# Editing an antibody Fv against a DUF433 domain-containing protein

Target, a DUF433 domain-containing protein from Alphaproteobacteria: MLLLKRIVATPGVLGGKPRVDGTRVGVSHILAALAAGDTADEIVEALPWLSHDDIKAALLYGAYSAERPPVQAAE

Starting Fv, numbered sequentially along each chain: VH: QVQLVQSGAEVKKTGSSVKVSCKASGYRRGNYVMHWVRQAPGQALEWMGHFVRKDGSAKYNDKFKGRVTLTVDRSMSTAYMELSSLRSEDTAMYYCKTLRDDDDYWGQGTMVTVSS VL: DIVMTQSPDSLAVSLGERATINCKSSQSLERKNLGLIFLTWYQQKPGQPPKLLIYWASNRQSGVPDRFSGSGSGTDFTLTISSLQAEDVAVYYCQNERGGTVTFGQGTKVEIK

Modelled complex:
């Protein structure tokens, strides 16, 4: 899926956190807004340089990140 | 580091058009948003519009709708702002600017003087 | 469009003293669910393009001296220069990006008294 290419992480930019390529907008900003009840349309209206594919990319990034098991102490 | 270098000053007559270029150097591959901002002598900054490389879209300040066209060349290294049907009140310094990641870059400005 | 109104239009401040510039927007610049405030401050020195000082109301751009600070929320914003230096003589602009269009305040000229 080419959508994930829209997400980058660069040392020194947004503390190295994942963001939409070319912007300061982090995946965490987008996911928090969605969790609070914003629609993709409302986010793009607020950040009009973003596209709906950027919103989908943030969601996909979150989904793939959630596939990794958490680091657990010895059980 | 990105550097934005604009074309030279222009003297134009009313009713003609001007096309200002803005070349990005030191630019990495990837998306950018190029804004165009003007400033008449002694006046405030005025946003004209922006072009988004990612999807090729442009958005314009309604004040200029119909007279401003924002484009980039095929290599995506040079942006253009064309203003048609020039009036004397279009006399201003014209800037390109981009925000790339966490960095803010401005061209040096292009003075456009419009006379009758 | 969101109207941005700065005050004062001009300000004379002695070297080493505090300079305070206010900016008021006609609508809230907050997007609480995003956690962002769409207010930017620029500095413009004579004969030069503008330089970014503060983004998202209070975040200092890299390379900007820490005597510059931004504060405020909603519709009321402040740029503070804690100890004015000679090189701070400039016109300062607030800018909004909420709603997809960009508008600037009319500018505040800062001079040495």
């Amino acid at each position: 899926m080419l959508l994930l290419k829209r997400i980058v992480a660069t040392p020194g930019v947004l503390g190295g956190k994942p963001r939409v390529d070319g912007t300061r907008v982090g995946v965490s900003h987008i996911l928090a807004a969605l969790a609070a009840g914003d629609t993709a349309d409302e986010i793009v209206e607020a950040l009009p340089w973003l596209s709906h594919d950027d919103i989908k990319a943030a969601l996909l990034y979150g989904a793939y990140s959630a596939e990794r098991p958490p680091v657990q102490a010895a059980e | 580091q990105v550097q934005l270098v604009q074309s030279g000053a222009e003297v134009k007559k009313t009713g003609s058009s001007v096309k200002v270029s803005c070349k990005a150097s030191g630019y990495r591959r990837g998306n950018y948003v190029m804004h165009w901002v003007r400033q008449a002598p002694g006046q405030a900054l005025e946003w004209m519009g922006h072009f988004v490389r990612k999807d090729g879209s442009a958005k314009y300040n309604d004040k200029f709708k119909g007279r401003v066209t924002l484009t980039v060349d095929r290599s995506m290294s040079t942006a253009y702002m064309e203003l048609s049907s020039l009036r004397s009140e279009d006399t201003a310094m014209y800037y390109c600017k981009t925000l790339r990641d966490d960095d803010d870059y401005w061209g040096q400005g292009t003075m456009v003087t419009v006379s009758s | 469009d969101i109207v941005m109104t700065q005050s004062p239009d001009s300000l004379a401040v002695s070297l080493g003293e505090r300079a305070t510039i206010n900016c008021k927007s006609s609508q809230s610049l907050e997007r609480k669910n995003l956690g962002l405030i769409f207010l930017t401050w620029y500095q413009q020195k004579p004969g030069q393009p503008p330089k970014l000082l503060i983004y998202w109301a209070s975040n200092r751009q890299s390379g900007v001296p820490d005597r510059f600070s931004g504060s405020g929320s909603g519709t009321d914003f402040t740029l503070t220069i804690s100890s004015l230096q000679a090189e701070d003589v400039a016109v300062y602009y607030c800018q909004n990006e909420r709603g997809g269009t960009v508008t600037f305040g009319q500018g505040t000229k800062v001079e040495i008294k």

All structures and binding outcomes here are computer predictions, not measurements.

## Round 1: light Leu36Phe, Trp56Tyr and Gly100Val

Light Leu36 (CDR-L1) touches target His29, Trp56 (CDR-L2) meets target Arg24 and His29, and Gly100 (CDR-L3) grazes target Glu45 and Pro48. How do these edits compare with the reference, the best design so far?

Result: They rank lower. Phe36 adds target Leu47, and Tyr56 hydrogen-bonds to Arg24's backbone but leaves His29. Heavy Asp102 loses its salt bridge to Arg24, a possible cost.

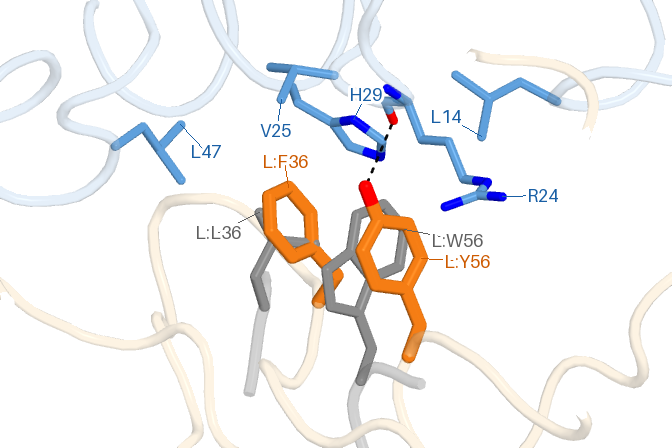
Light Trp56Tyr and Leu36Phe near target Arg24, His29 and Leu47, with old side chains gray, new ones orange and target residues blue. Throughout, dashed lines are the polar contacts of just the one model drawn; the description keeps to bonds found in a majority of the models.

## Round 2: light Tyr55Thr, Trp56Asp and Gly100Leu

Light framework Tyr55 and neighboring Trp56 both lie against target Arg24. What if both become small and polar, while peripheral Gly100 becomes leucine?

Result: Binding is predicted to be much weaker, and no reliable pose emerges. The broad rings may cradle the arginine in a way that short side chains cannot.

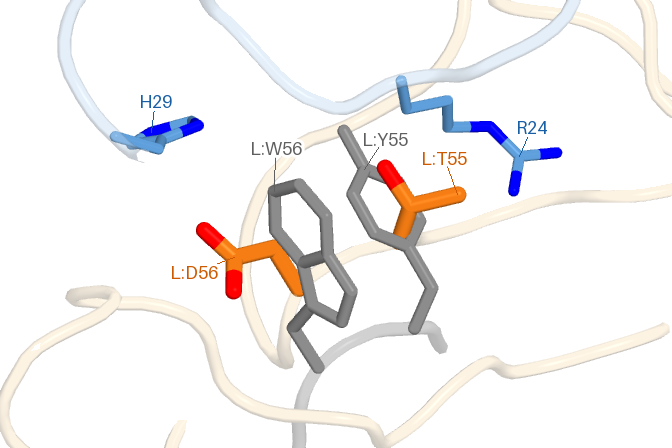
Light Trp56Asp and Tyr55Thr with target Arg24 and His29.

## Round 3: heavy Val52Leu and Asp103Asn

Neither heavy Val52 (CDR-H2) nor Asp103 (CDR-H3) touches the target consistently. Does lengthening one and neutralizing the other matter?

Result: The pair ranks far higher and becomes the reference. Leu52 reaches target Pro48, and heavy Asn31 gains a hydrogen bond to target Asp54. Extra nonpolar contact plausibly helps, though Asn103, still without a steady partner, could contribute by thinning its loop's negative charge.

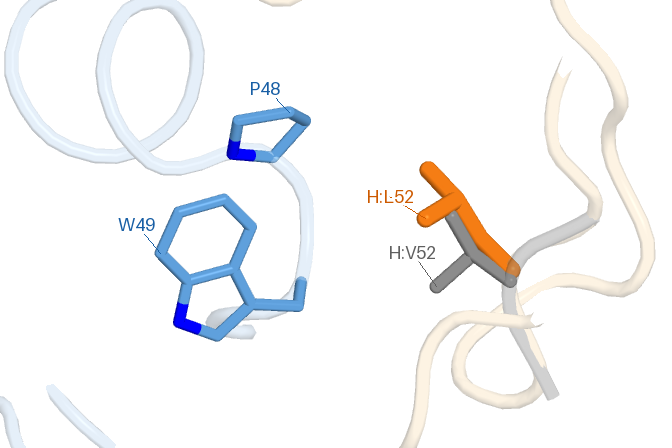
Heavy Val52Leu near target Pro48 and Trp49, with the old binder overlaid on the new pose.

## Round 4: light Arg31Phe and Leu34Ala

In CDR-L1, light Arg31 now forms a salt bridge with target Asp38, and Leu34 touches target His29, Ala33 and Leu47. What follows from making one aromatic and trimming the other?

Result: These edits are expected to hurt. Phe31 spreads over target Ala33, Asp38, Ile43 and Ala46, but Ala34 keeps only Ala33. The ring may not repay the lost charge pair and leucine contacts.

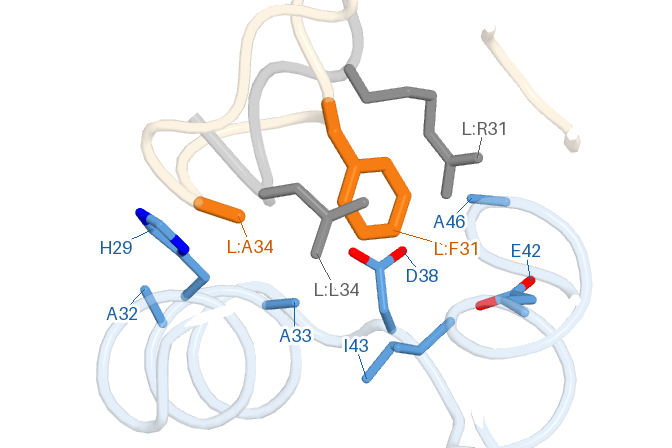
Light Arg31Phe and Leu34Ala near target Ala33, Asp38, Ile43 and Ala46.

## Round 5: heavy Leu52Tyr and light Gly99Lys

Heavy Leu52 rests against target Pro48, and light Gly99 (CDR-L3) skims target Glu45. How do a ring and a positive charge fare here?

Result: The design ranks lower. Tyr52 adds target Trp49, while Lys99 forms no salt bridge with Glu45. These contacts do not explain the drop.

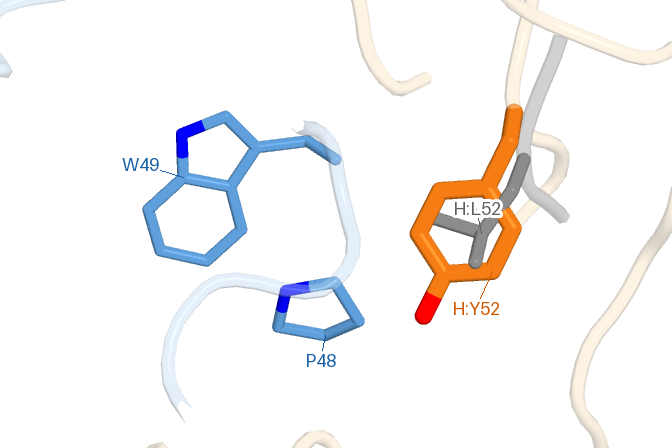
Heavy Leu52Tyr beside target Pro48 and Trp49.

## Round 6: heavy Val33Met and light Leu34Val

Heavy Val33 (CDR-H1) touches target Trp49, and light Leu34 meets target His29, Ala33 and Leu47. What if the first grows and the second shrinks?

Result: This is predicted to impair binding severely. Met33 adds target Pro48, but Val34 touches only target Ala32, and light Asn33 loses contacts with target Ala33, Ala36 and Asp38. Leucine's reach may help seat CDR-L1 on this helix.

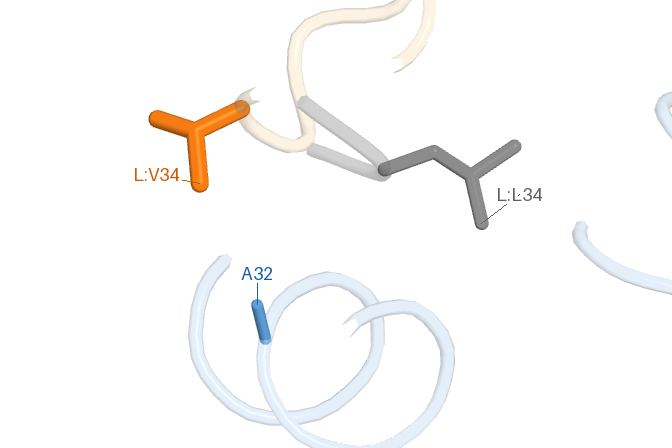
Light Leu34Val near target Ala32, with the old binder overlaid on the new pose.

## Round 7: light Leu36Met and Gly100Ala

Light Leu36 contacts target His29, and Gly100 brushes target Glu45 and Pro48. What do a more flexible side chain and an added methyl do?

Result: They are predicted to be tolerated, with no clear gain, so the reference stays. Met36 adds target Val25 and Leu47, light Leu34 loses His29, and Ala100 has no steady contact. Gains and losses may cancel.

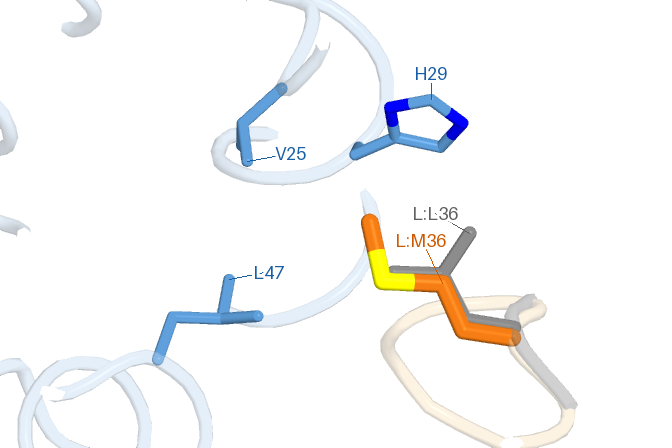
Light Leu36Met with target Val25, His29 and Leu47.

## Round 8: light Phe38Leu and Trp56His

Light Phe38 (CDR-L1) lies against target Leu47, and Trp56 spans target Arg24 and His29. How do smaller replacements compare?

Result: They are predicted to be very damaging. Leu38 keeps Leu47, but His56 retains only Arg24, and heavy Asp101 loses its backbone-to-backbone hydrogen bond with target Gly22. Less aromatic surface probably leaves a looser fit.

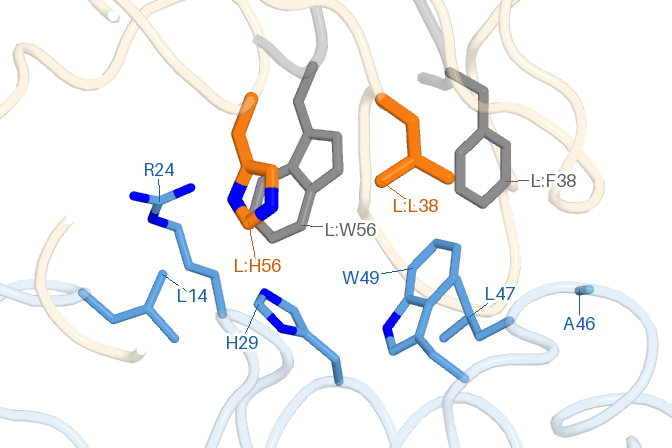
Light Trp56His and Phe38Leu near target Arg24, His29 and Leu47.

## Round 9: light Lys32Pro and Gly35Arg

Light Lys32 and Gly35, both in CDR-L1, have no lasting target contact. What happens with proline and arginine in their places?

Result: The design is predicted to bind more tightly and becomes the reference. Arg35 reaches target Ala32, although light Leu34 loses target His29. Pro32 stays clear of the target but may stiffen the loop; either edit could be responsible.

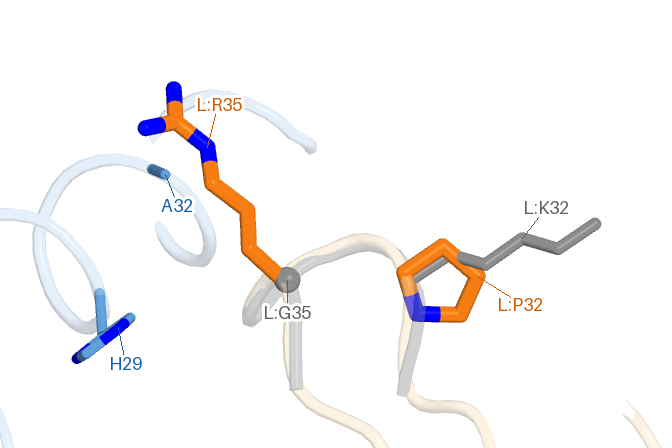
Light Gly35Arg and Lys32Pro near target His29 and Ala32.

## Round 10: heavy Arg29Ile and light Gly99Arg

Heavy Arg29 (CDR-H1) forms a salt bridge with target Asp21, while light Gly99 grazes target Glu45. What comes of removing one arginine and adding another?

Result: The exchange is expected to hurt. Ile29 has no steady contact, and Arg99, like lysine earlier, fails to pair with Glu45. The unreplaced salt bridge is a likely cost.

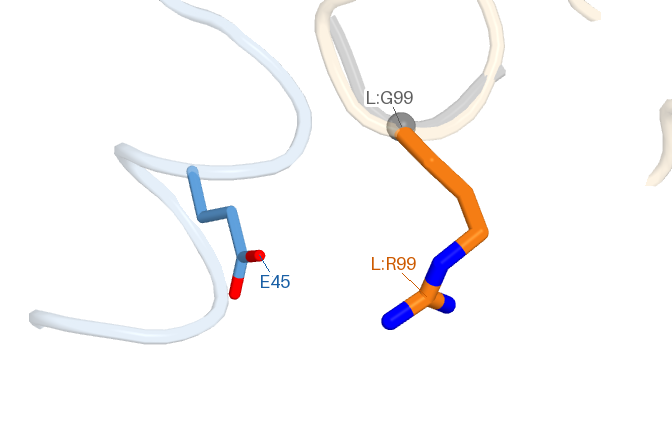
Light Gly99Arg near target Glu45.

## Round 11: heavy Asp101Glu, light Asn33Arg and Tyr55Gln

Heavy Asp101 (CDR-H3) pairs with target Arg19 and hydrogen-bonds to target Gly22. Light Asn33 hydrogen-bonds to target Ala33 and Asp38, and Tyr55 flanks target Arg24. How does this polar trio of replacements fare?

Result: It ranks far lower. Arg33 gains a salt bridge to Asp38, but Glu101 loses the one to Arg19, and Gln55 only skims Arg24. Aspartate's shorter length and tyrosine's ring may suit these arginines better.

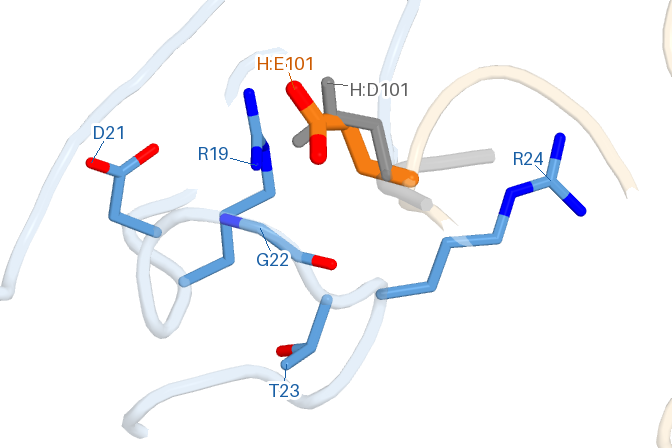
Heavy Asp101Glu with target Arg19, Gly22, Thr23 and Arg24.

## Round 12: heavy Leu99Glu, light Asn59Asp and Gly100Thr

Heavy Leu99 (CDR-H3) now just brushes target Gly22, light Asn59 (CDR-L2) has no steady contact, and light Gly100 grazes target Pro48. What do two acids and a threonine bring?

Result: They are predicted to improve binding and are carried forward. Glu99 lies against target Arg24 and Trp49, hydrogen-bonding to the latter, and heavy Lys59 gains a salt bridge with target Glu45. Asp59 skims target Leu14, and Thr100 has no steady partner. Glutamate plausibly suits a site beside arginine and an indole NH, though its effect is not isolated.

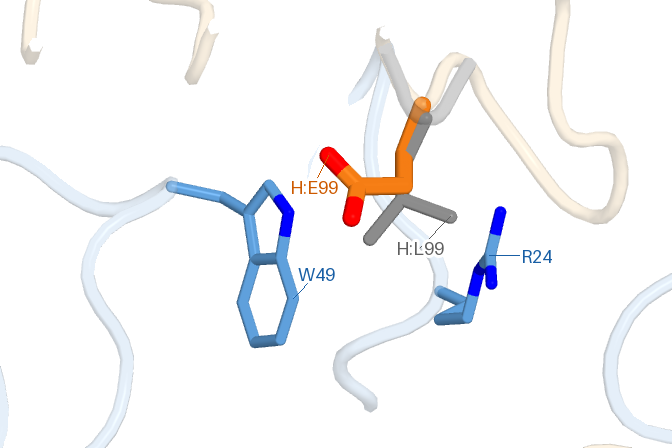
Heavy Leu99Glu with target Arg24 and Trp49.

## Round 13: heavy Arg100Lys, light Trp56Tyr and Glu97Leu

Heavy Arg100 (CDR-H3) skims target Gly22 and Arg24, and light Glu97 (CDR-L3) grazes target Trp49. Light Trp56 now contacts Arg24 and Trp49. What happens when all three change?

Result: Weaker binding is predicted. Tyr56 keeps Arg24 but trades Trp49 for target Leu14, while Lys100 and Leu97 make little contact. Heavy Glu99 also loses its hydrogen bond to Trp49, so a poorer hold on that ring may be the cause.

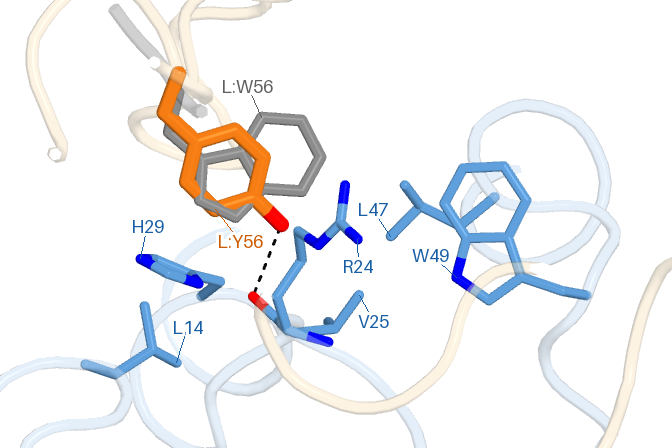
Light Trp56Tyr near target Leu14, Arg24 and Trp49.

## Round 14: heavy Val33Tyr and Lys59His

Heavy Val33 touches target Pro48 and Trp49, and Lys59 (CDR-H2) pairs with target Glu45. How do rings fare at both positions?

Result: The ranking is about unchanged, and the reference stays. Tyr33 keeps both contacts, His59 loses the salt bridge, and heavy Glu99 leaves Trp49. Those lost contacts seem dispensable here, unless the larger tyrosine compensates.

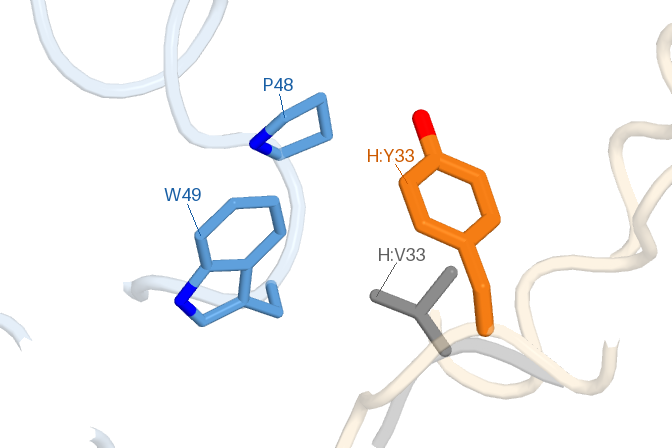
Heavy Val33Tyr beside target Pro48 and Trp49.

## Round 15: heavy Lys59Tyr and light Tyr55Leu

Heavy Lys59 pairs with target Glu45. Light Tyr55 flanks target Arg24 and now hydrogen-bonds to target Leu14's backbone. What if one position gains a tyrosine and the other gives one up?

Result: This is expected to hurt greatly. Tyr59 has no steady contact, and Leu55 loses the hydrogen bond and scarcely reaches Arg24. Because round 14 tolerated losing the salt bridge, Tyr55Leu is the likelier cause.

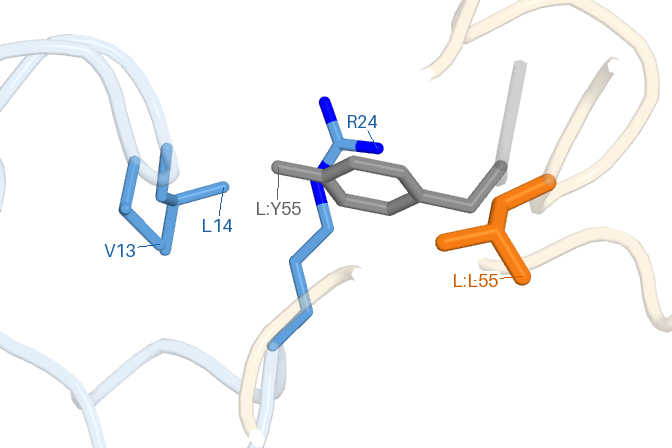
Light Tyr55Leu near target Val13, Leu14 and Arg24.

## Round 16: heavy Val33Met and light Tyr55Leu

Heavy Val33 meets target Pro48 and Trp49, and light Tyr55 meets target Leu14 and Arg24. How do methionine and leucine fare together?

Result: The design ranks lower. Met33 preserves valine's contacts, but Leu55 again only grazes Arg24, and heavy Glu99 loses Arg24 and its hydrogen bond to Trp49. Tyr55 may help organize this patch.

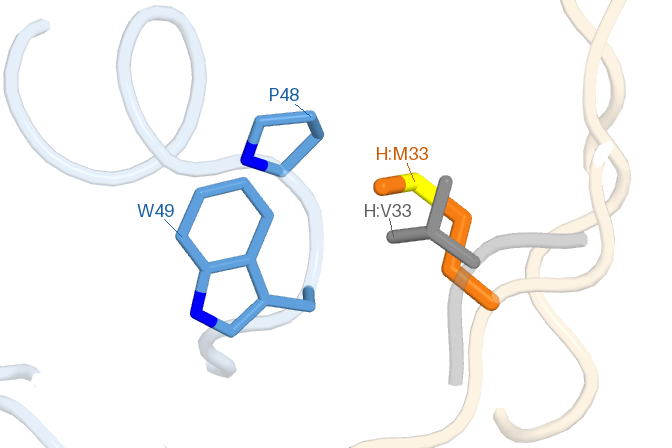
Heavy Val33Met beside target Pro48 and Trp49.

## Round 17: light Asn33Phe and Arg35Lys

Light Asn33 touches target Ala36 and hydrogen-bonds to target Asp38 and Ala33's backbone, while Arg35 rests against target Ala32. What do phenylalanine and lysine do here?

Result: They are predicted to be strongly damaging. Phe33 keeps only Ala36, and Lys35 hardly reaches Ala32. Phenylalanine's side chain cannot hydrogen-bond to Asp38, which probably contributes.

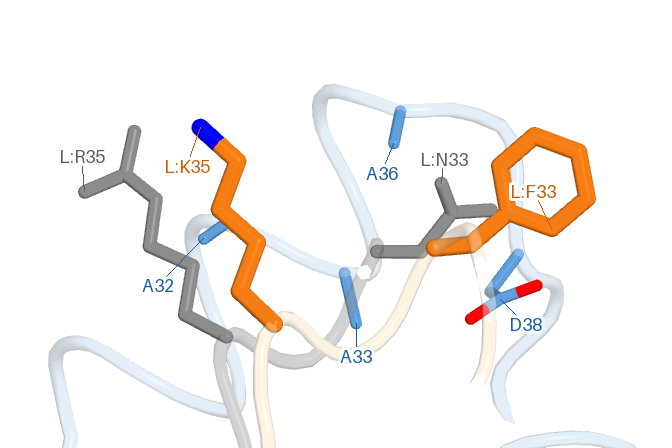
Light Asn33Phe and Arg35Lys near target Ala32, Ala33, Ala36 and Asp38.

## Which design ranks highest overall?

The round 12 design ranks far above the start, with a confidently predicted interface. It carries heavy Val52Leu, Leu99Glu and Asp103Asn, and light Lys32Pro, Gly35Arg, Asn59Asp and Gly100Thr.

Final sequence: VH: QVQLVQSGAEVKKTGSSVKVSCKASGYRRGNYVMHWVRQAPGQALEWMGHFLRKDGSAKYNDKFKGRVTLTVDRSMSTAYMELSSLRSEDTAMYYCKTERDDNDYWGQGTMVTVSS VL: DIVMTQSPDSLAVSLGERATINCKSSQSLERPNLRLIFLTWYQQKPGQPPKLLIYWASDRQSGVPDRFSGSGSGTDFTLTISSLQAEDVAVYYCQNERGTTVTFGQGTKVEIK

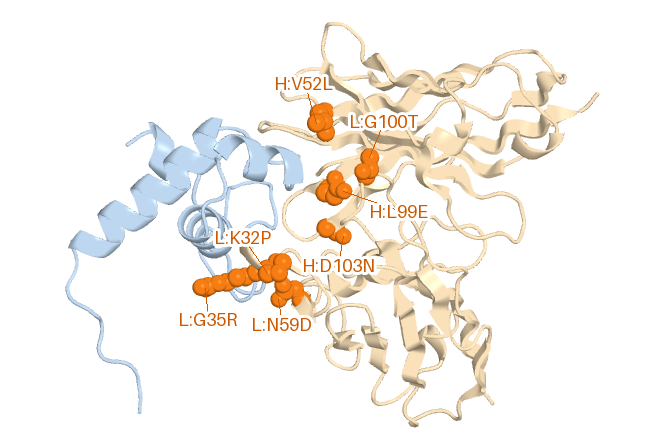
The final complex, with the target pale blue, the binder pale orange and side chains that differ from the start as orange spheres.

## What does this target want from a binder?

Since the edits came in groups, single-position preferences are inferences. Around target Arg24, the predictions favor large aromatics and acids: light Tyr55 and Trp56, with heavy Glu99 and Asp104. Nearby, they favor the short heavy Asp101, which pairs with target Arg19 and hydrogen-bonds to the backbone of target Gly22.

At target Pro48 and Trp49, they favor nonpolar contact from heavy Leu52 and Val33, where tyrosine at 33 also appears tolerated. Heavy Lys54 supplies hydrogen bonds to the surrounding backbone.

Along the target's His29 to Ala36 helix and at Leu47, they favor hydrophobic light Leu34, Leu36 and Phe38. Light Asn33 provides a polar partner for target Asp38, and light Arg35, introduced with Pro32, reaches target Ala32.

The predictions argue against replacing light Tyr55, Trp56 or Asn33, shortening light Leu34, or placing a long basic side chain at light position 99: every design that did so ranks below its reference.